# Antibody variants against a response regulatory domain

The antibody covers a mixed surface on its target, a response regulatory domain-containing protein: a largely polar helix face, strands bearing small and hydrophobic side chains, and loops with basic and aromatic residues.

Target sequence: MPNKSLRILIADSDNDQALKIERALNQAGYFRVAPLRGNDALKGLRDAKAGVFDLLLISQKMAGGAGVDPAHYHRENAQFCHIRIYQDADALIAHLVAIMKNIDPPERI

Starting antibody Fv: VH: QITLKESGPTLVKPTQTLTLTCTVSGFSLSDYVVNWIRQPPGKALEWLGVIFRSDYKLYNAAFMSRLTITKDNSKNQVVLTMNNMDPVDTATYYCARVPSDMFSIALEYWGQGTLVTVSS VL: DIQMTQSPSSLSASVGDRVTITCKASQDINYYLAWYQQKPGKAPKLLIYDASTRHTGVPDRFSGSGYGTDFTFTISSLQPEDIATYFCQQRYDSPLTFGQGTKLEIK

Predicted complex (target, then binder):
């Protein structure tokens, strides 16, 4: 039962990777999905209010390479409630159900 | 600079299949999402459906059995096909663009619309 | 389907008046509501999205508010060119549904 209000960003300079992830999110019932093609677009969001975006899915390359500390990256990007850094789209998609279950937990009665 | 234009037949006989083409300019269908909407004369707007960048499709359940939306990014075209037309399907048909961020599924740019009349 | 109900169905006001139109959703739609203006013979034009955000180029006299099920659209000082039908649209869930419209006329 997807939360249709979730705002999801995909930051990947590789359009084929971004489209793969978007397709998987659409199939899971998430349609408020926006691709960010470059660092300039991502930098434009740094002034946004904290927590205005629910999830950032960012390629490791765009996040600053293999040495990036995820916790540090998140502290510097507080406009996102959740951040996931990935190496390639297929690996991310294999874990997508678990990722979304954590971010979008089942409704309570 | 941003334009959408609906084209196709303006008169259709009952039971025939309607095919409308939305031709876009000033933006790429690889980046932006287009919806189909119609407005019967003197009545409220009715959302028909959408095709997403991923080719995933959503249709209004009221039309789903006879509605198909496809697109060709290289031709800048989004195509609506509606089978088994009836006089109650007489309406102005619009295509409209959603912002690229998709956070607001608002219909920000609309085509001029094309009136389709269904009669014998 | 989420039903959108507008009030009033028609409205007559003078230039300079404050105009208020309401829209009620049959269920909670968060802030996922848009307002459109449609002039006779023309395609709709987006004015407000996400309940309160003005689309690019929309004059300041147009505003919106609300959350959940009750939404308000306001023209702070009516101008002659504002003669149109105004309607809301929810974008929370498929199918996207529209209010029946409020026809605005100038006295």
């Amino acid at each position: 039962m997807p939360n249709k209000s979730l705002r999801i960003l995909i930051a990947d300079s590789d359009n084929d990777q971004a489209l793969k992830i978007e397709r998987a999110l659409n199939q899971a019932g998430y349609f408020r999905v926006a691709p960010l093609r470059g660092n300039d677009a991502l930098k434009g969001l740094r002034d946004a209010k904290a927590g205005v975006f629910d999830l950032l899915l960012i390629s490791q390359k765009m996040a600053g390479g293999a040495g990036v500390d995820p916790a540090h990256y998140h502290r510097e990007n507080a406009q996102f409630c959740h951040i996931r850094i990935y190496q390639d789209a297929d690996a991310l998609i294999a874990h997508l159900v678990a990722i979304m279950k954590n971010i979008d937990p089942p409704e309570r009665i | 600079q941003i334009t959408l234009k609906e084209s196709g037949p303006t008169l259709v006989k009952p039971t025939q299949t309607l095919t409308l083409t939305c031709t876009v300019s000033g933006f790429s269908l690889s980046d932006y999402v287009v919806n189909w909407i119609r407005q019967p004369p003197g009545k409220a707007l009715e959302w028909l459906g959408v095709i997403f960048r991923s080719d995933y499709k959503l249709y209004n359940a009221a039309f789903m059995s006879r509605l198909t939306i496809t697109k060709d990014n290289s031709k800048n075209q989004v195509v609506l096909t509606m089978n088994n037309m009836d006089p109650v399907d007489t309406a102005t048909y619009y295509c409209a663009r959603v912002p690229s961020d998709m956070f607001s599924i608002a219909l920000e740019y609309w085509g001029q619309g094309t009136l389709v009349t269904v009669s014998s | 389907d989420i039903q959108m109900t507008q009030s009033p169905s028609s409205l007559s006001a003078s230039v300079g008046d404050r105009v208020t139109i309401t829209c009620k959703a049959s269920q909670d739609i968060n802030y996922y509501l848009a307002w459109y203006q449609q002039k006779p013979g023309k395609a709709p034009k987006l004015l407000i999205y996400d309940a309160s955000t003005r689309h690019t180029g929309v004059p300041d006299r147009f505003s919106g508010s609300g959350y959940g099920t009750d939404f308000t659209f306001t023209i702070s000082s009516l101008q002659p060119e504002d003669i149109a039908t105004y309607f809301c649209q929810q974008r929370y869930d498929s199918p996207l549904t529209f209010g029946q419209g409020t026809k605005l006329e100038i006295k």

Numbering is sequential along each chain. In the starting model, the heavy-chain CDR-H2 loop meets the target helix around Glu22, Arg23 and Asn26, while CDR-H3 lies against the strands. The light chain faces the target's Lys4, Arg7 and Arg32.

Every structure and outcome here is a computed prediction, not a laboratory measurement. Each variant is compared with its parent, the best design up to that point.

## 1. Heavy-chain Arg53→Lys and light-chain Tyr32→Val

Is this variant predicted to strengthen or weaken binding to the target?

It is predicted to weaken it. In the parent, heavy-chain Arg53 forms a salt bridge with target Glu22, rests against Pro35 and hydrogen-bonds to the Val33 backbone. Light-chain Tyr32 lies against target Ser5 and Arg32. The variant cannot be placed reliably. Lysine keeps the charge but has fewer hydrogen-bond donors, and valine lacks tyrosine's reach, so either could be responsible.

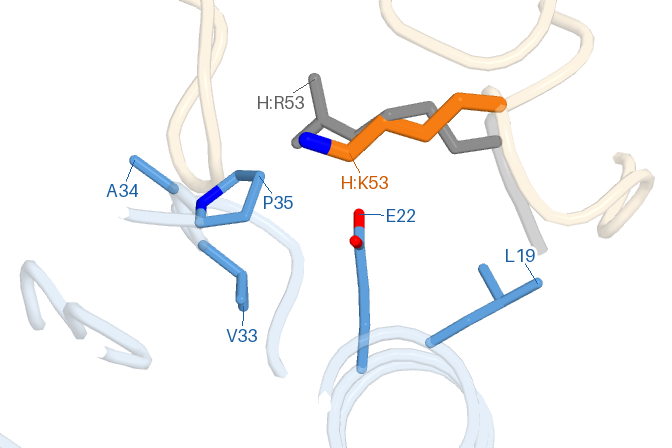
Heavy-chain Arg53→Lys is laid onto the parent's pose, with the old side chain gray, the new one orange, and target residues including Glu22, Val33 and Pro35 blue. Each close-up shows one of several predicted models, with close polar atoms joined by dashes; only those that persist from model to model count as bonds in the text.

## 2. Heavy-chain Phe103→Trp and light-chain Tyr92→Asp

Are these mutations expected to harm or help the complex?

They are expected to harm it greatly. Heavy-chain Phe103 nestles among target Arg7, Ile8, Leu9, Arg32, Ala34 and Phe53, whereas light-chain Tyr92 only grazes the target. No dependable binding arrangement emerges for the variant. Tryptophan may be too large for that site, though its effect cannot be separated from the aspartate's.

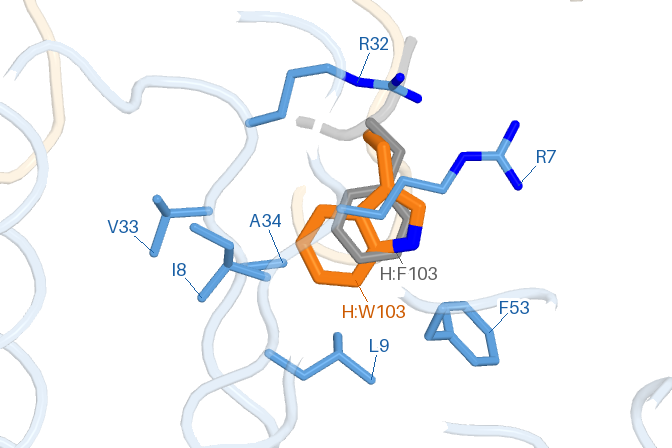
Heavy-chain Phe103→Trp is shown with target Arg7, Leu9, Arg32, Ala34 and Phe53.

## 3. Heavy-chain Arg53→Ser

Does this variant retain, exceed or fall short of the parent's predicted binding?

It falls short, and its position on the target is uncertain. Serine is short and neutral, so it probably cannot replace arginine's salt bridge to target Glu22 or reach the Val33 backbone.

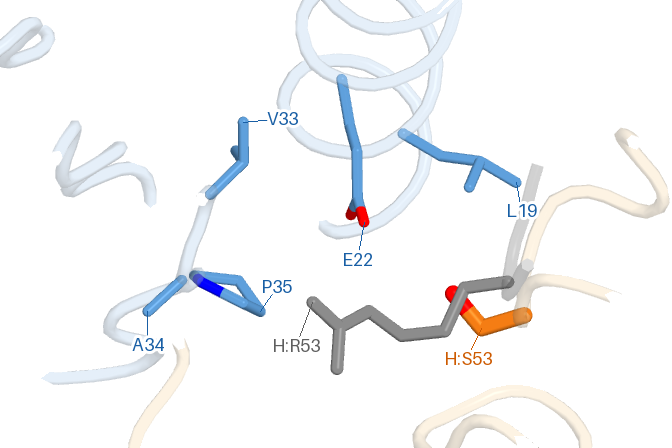
Heavy-chain Arg53→Ser is overlaid on the parent's pose beside target Glu22, Val33 and Pro35.

## 4. Heavy-chain Ser100→Leu and light-chain Tyr32→Met

Is the antibody predicted to bind better with these mutations?

No, predicted binding is worse. Heavy-chain Ser100 only brushes target Ala34 and Pro35, while light-chain Tyr32 sits against target Ser5 and Arg32. The variant's contacts are unresolved. Flexible methionine may be a poor substitute for a flat ring, or leucine may crowd its surroundings.

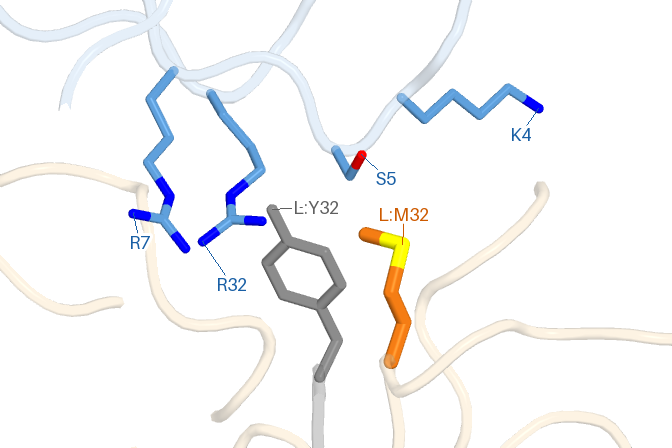
Light-chain Tyr32→Met is shown with target Ser5, Arg7 and Arg32.

## 5. Heavy-chain Phe52→Met and Ser54→Tyr

Is this pair predicted to strengthen or weaken binding?

It is predicted to weaken it sharply. In the parent, Phe52 leans on target Phe31, and Ser54 fits against target Arg23 while hydrogen-bonding to Asn26. The variant has no trustworthy pose. Losing an aromatic contact and forcing a large ring against the helix could both contribute.

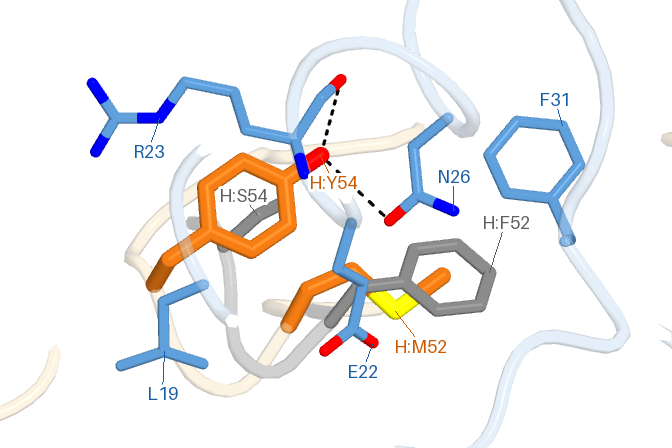
Heavy-chain Phe52→Met and Ser54→Tyr appear with target Arg23, Asn26 and Phe31.

## 6. Light-chain Tyr32→Thr

Is this mutation harmful or helpful to the modelled complex?

It is harmful, and leaves the antibody's placement in doubt. Threonine keeps a hydroxyl but loses the ring that lies against target Ser5 and Arg32. This suggests that the ring matters, consistent with the valine and methionine variants.

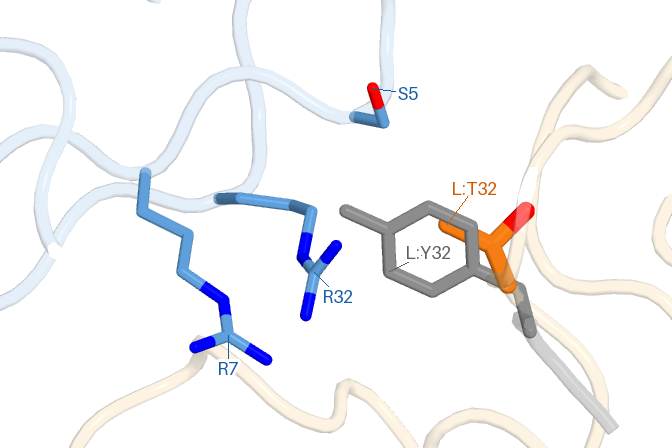
Light-chain Tyr32→Thr appears with target Ser5, Arg7 and Arg32.

## 7. Heavy-chain Ser54→Trp

Does this variant match, exceed or fall short of the parent's computed binding?

It falls far short, with no clear docking arrangement. Serine sits close to target Arg23 and hydrogen-bonds to Asn26. Tryptophan, like tyrosine earlier, probably needs more room than the helix allows.

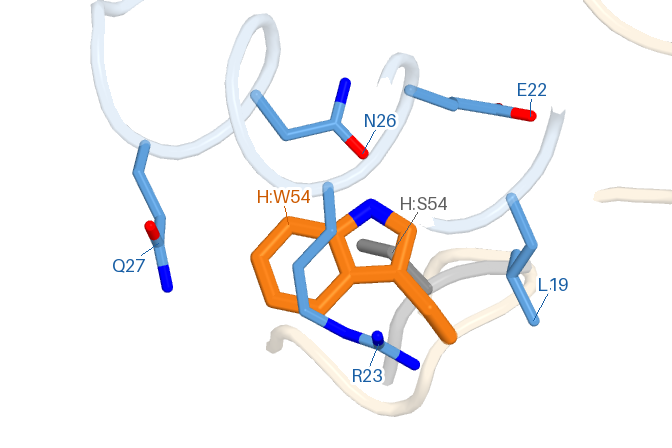
Heavy-chain Ser54→Trp is laid onto the parent's pose near target Glu22, Arg23 and Asn26.

## 8. Heavy-chain Tyr56→Asp

Is the antibody expected to bind better with this mutation?

No, it is expected to bind far worse. The parent's tyrosine spreads across target Asn26, Gln27 and Phe31. The variant's contacts cannot be read reliably, but aspartate probably gives up that broad packing and adds a charge that is costly to bury.

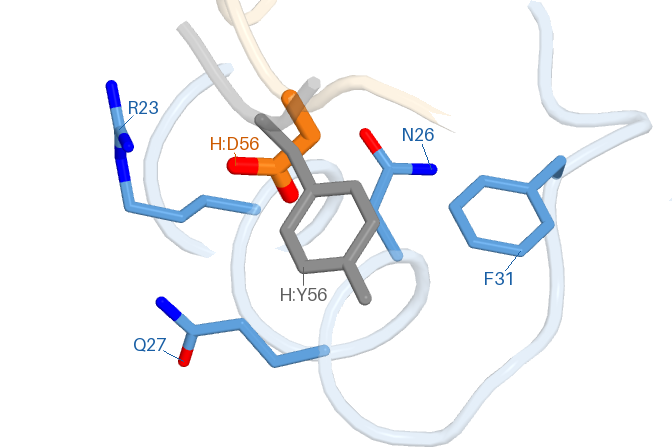
Heavy-chain Tyr56→Asp is shown with target Asn26, Gln27 and Phe31.

## 9. Heavy-chain Ser100→Arg

Is this variant predicted to strengthen or weaken binding?

Neither; predicted binding stays about the same. Serine makes only glancing contact with target Ala34 and Pro35, and arginine brings a positive charge near target Arg37. Solvent may soften that repulsion. The starting design remains the parent.

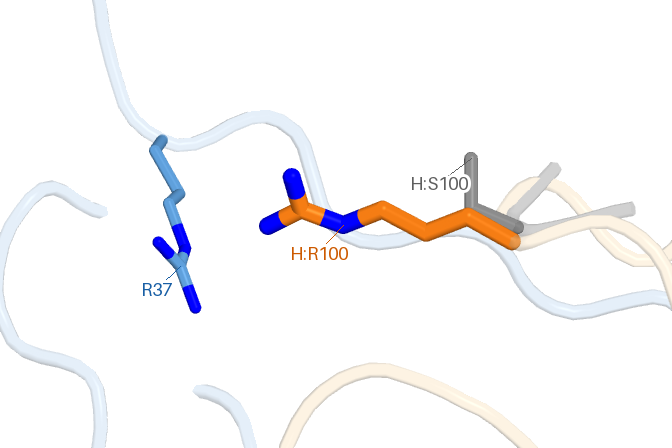
Heavy-chain Ser100→Arg appears beside target Arg37.

## 10. Light-chain Arg91→Ile

Is this mutation expected to harm or help the complex?

It is expected to help, and the variant becomes the parent. Arg91 makes a backbone hydrogen bond to target Arg32 but also holds a like charge close to it. Isoleucine keeps the bond and removes the charge, which plausibly explains the gain.

Nearby, light-chain Tyr32 gains a hydrogen bond to target Arg7, and light-chain Tyr92 gains packing against target Lys4 and a backbone hydrogen bond to Arg32. Heavy-chain Ile105 loses contact with target Arg32.

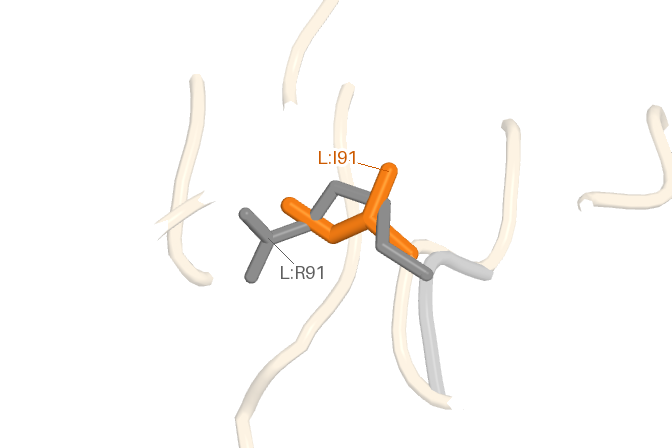
Light-chain Arg91→Ile is shown with no target residue close enough to be drawn.

## 11. Heavy-chain Val33→Arg

Does this variant retain, exceed or fall short of the parent's predicted binding?

It exceeds it and is carried forward. Valine has no consistent target contact, whereas the longer arginine hydrogen-bonds to the backbone of target Phe31, a likely source of the improvement.

Heavy-chain Ser54, Asp55 and Met102 also gain contacts with target Glu22, Arg23 and Leu9, respectively. In exchange, heavy-chain Tyr56 leaves target Phe31, and target Arg7 loses its packing with light-chain Tyr31 and its hydrogen bond with light-chain Tyr32.

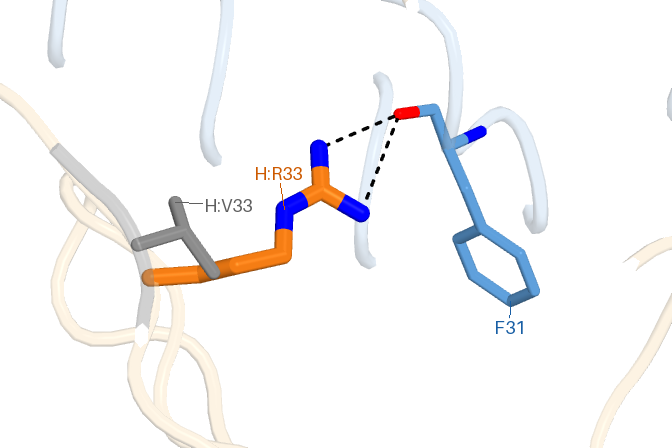
Heavy-chain Val33→Arg is shown with target Phe31.

## 12. Heavy-chain Arg53→Tyr and light-chain Asn30→His

Is the antibody predicted to bind better with these mutations?

No, predicted binding is far worse, and no convincing pose emerges. In this parent, heavy-chain Arg53 touches target Leu19 and Pro35 and bonds to Glu22 and the Val33 backbone, while light-chain Asn30 scarcely meets target Ser5. Losing the salt bridge is the likelier cause, although the histidine is not tested alone.

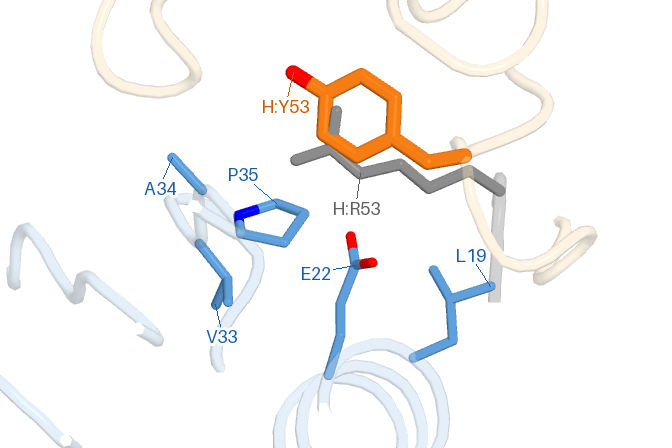
Heavy-chain Arg53→Tyr appears with target Leu19, Glu22, Val33 and Pro35.

## 13. Light-chain Tyr92→Thr

Is this variant predicted to strengthen or weaken binding?

It is predicted to weaken it greatly. Tyrosine lies along target Lys4 and hydrogen-bonds to its backbone, whereas threonine hardly reaches it. Heavy-chain Phe103 also loses contact with target Val33, and light-chain Tyr31 loses its hydrogen bond to target Arg7. Tyr92 may therefore steady the wider interface.

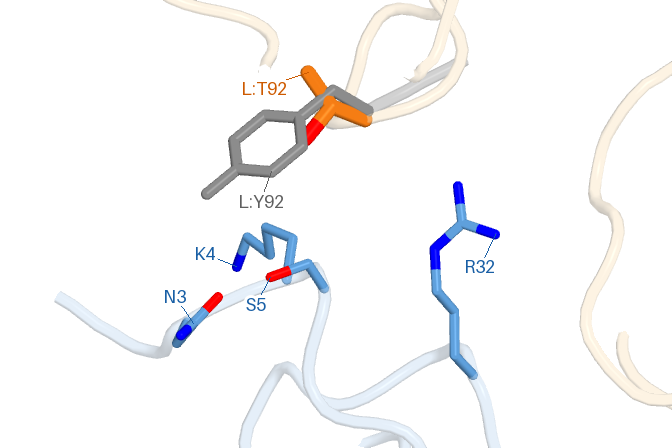
Light-chain Tyr92→Thr is shown with target Asn3, Lys4, Ser5 and Arg32.

## 14. Heavy-chain Ser54→Gly and light-chain Asp93→Ser

Are these mutations harmful or helpful to the modelled complex?

They are harmful. Glycine makes a backbone hydrogen bond to target Arg23 but gives up serine's packing against Glu22 and Arg23 and its hydrogen bond to Asn26. Light-chain Ser93 still touches target Lys4 but cannot form aspartate's salt bridge. Either loss could explain the decline, which occurs even though heavy-chain Tyr56 regains contact with target Phe31.

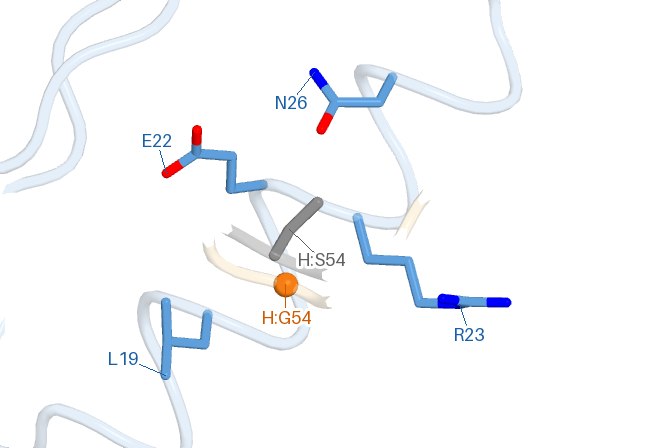
Heavy-chain Ser54→Gly appears with target Glu22, Arg23 and Asn26.

## 15. Light-chain Tyr31→Arg and Ser94→Tyr

Does this variant match, exceed or fall short of the parent's computed binding?

It exceeds it, and both mutations are kept. Tyr31's hydrogen bond to target Arg7 disappears, and the new arginine finds no lasting partner on the target. Tyr94, however, rests against target Phe31, where serine made no stable contact, and light-chain Tyr92 again forms a backbone hydrogen bond to target Arg32. The aromatic contact is a plausible benefit, but neither mutation is tested alone.

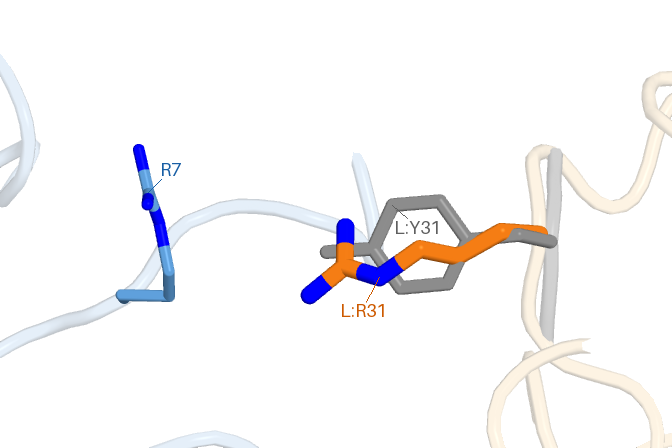
Light-chain Tyr31→Arg is shown with target Arg7.

## The best design and what the target favors

Variant 15 is the best overall, with far better predicted binding than the start and a confidently modelled interface. It carries heavy-chain Val33→Arg and light-chain Tyr31→Arg, Arg91→Ile and Ser94→Tyr.

Final sequence: VH: QITLKESGPTLVKPTQTLTLTCTVSGFSLSDYRVNWIRQPPGKALEWLGVIFRSDYKLYNAAFMSRLTITKDNSKNQVVLTMNNMDPVDTATYYCARVPSDMFSIALEYWGQGTLVTVSS VL: DIQMTQSPSSLSASVGDRVTITCKASQDINRYLAWYQQKPGKAPKLLIYDASTRHTGVPDRFSGSGYGTDFTFTISSLQPEDIATYFCQQIYDYPLTFGQGTKLEIK

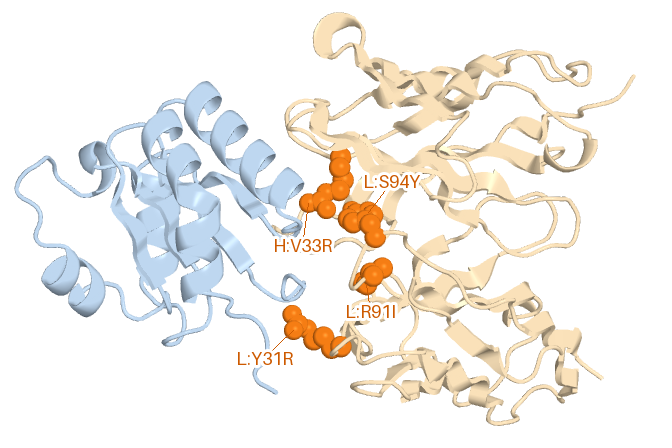
The whole final complex shows the target in pale blue and the antibody in pale orange, with side chains that differ from the start as orange spheres.

Along the target helix, the predictions favor three heavy-chain residues: Arg53 to pair with target Glu22, a small, hydrogen-bonding Ser54, and a broad, aromatic Tyr56. Heavy-chain Phe103 supplies hydrophobic packing against the strands, although it is only varied as part of a pair. Target Phe31 offers its backbone to a long donor, heavy-chain Arg33, and a packing surface to heavy-chain Phe52 and Leu58 and light-chain Tyr94.

Facing the target's basic loops, the predictions favor tyrosines at light-chain positions 32 and 92, an uncharged isoleucine at 91, and probably an acid at 93 to pair with target Lys4. They disfavor bulky rings at heavy-chain 54, replacement of heavy-chain Arg53, short side chains at heavy-chain 56 or light-chain 32 and 92, and a positive charge at light-chain 91 beside target Arg32.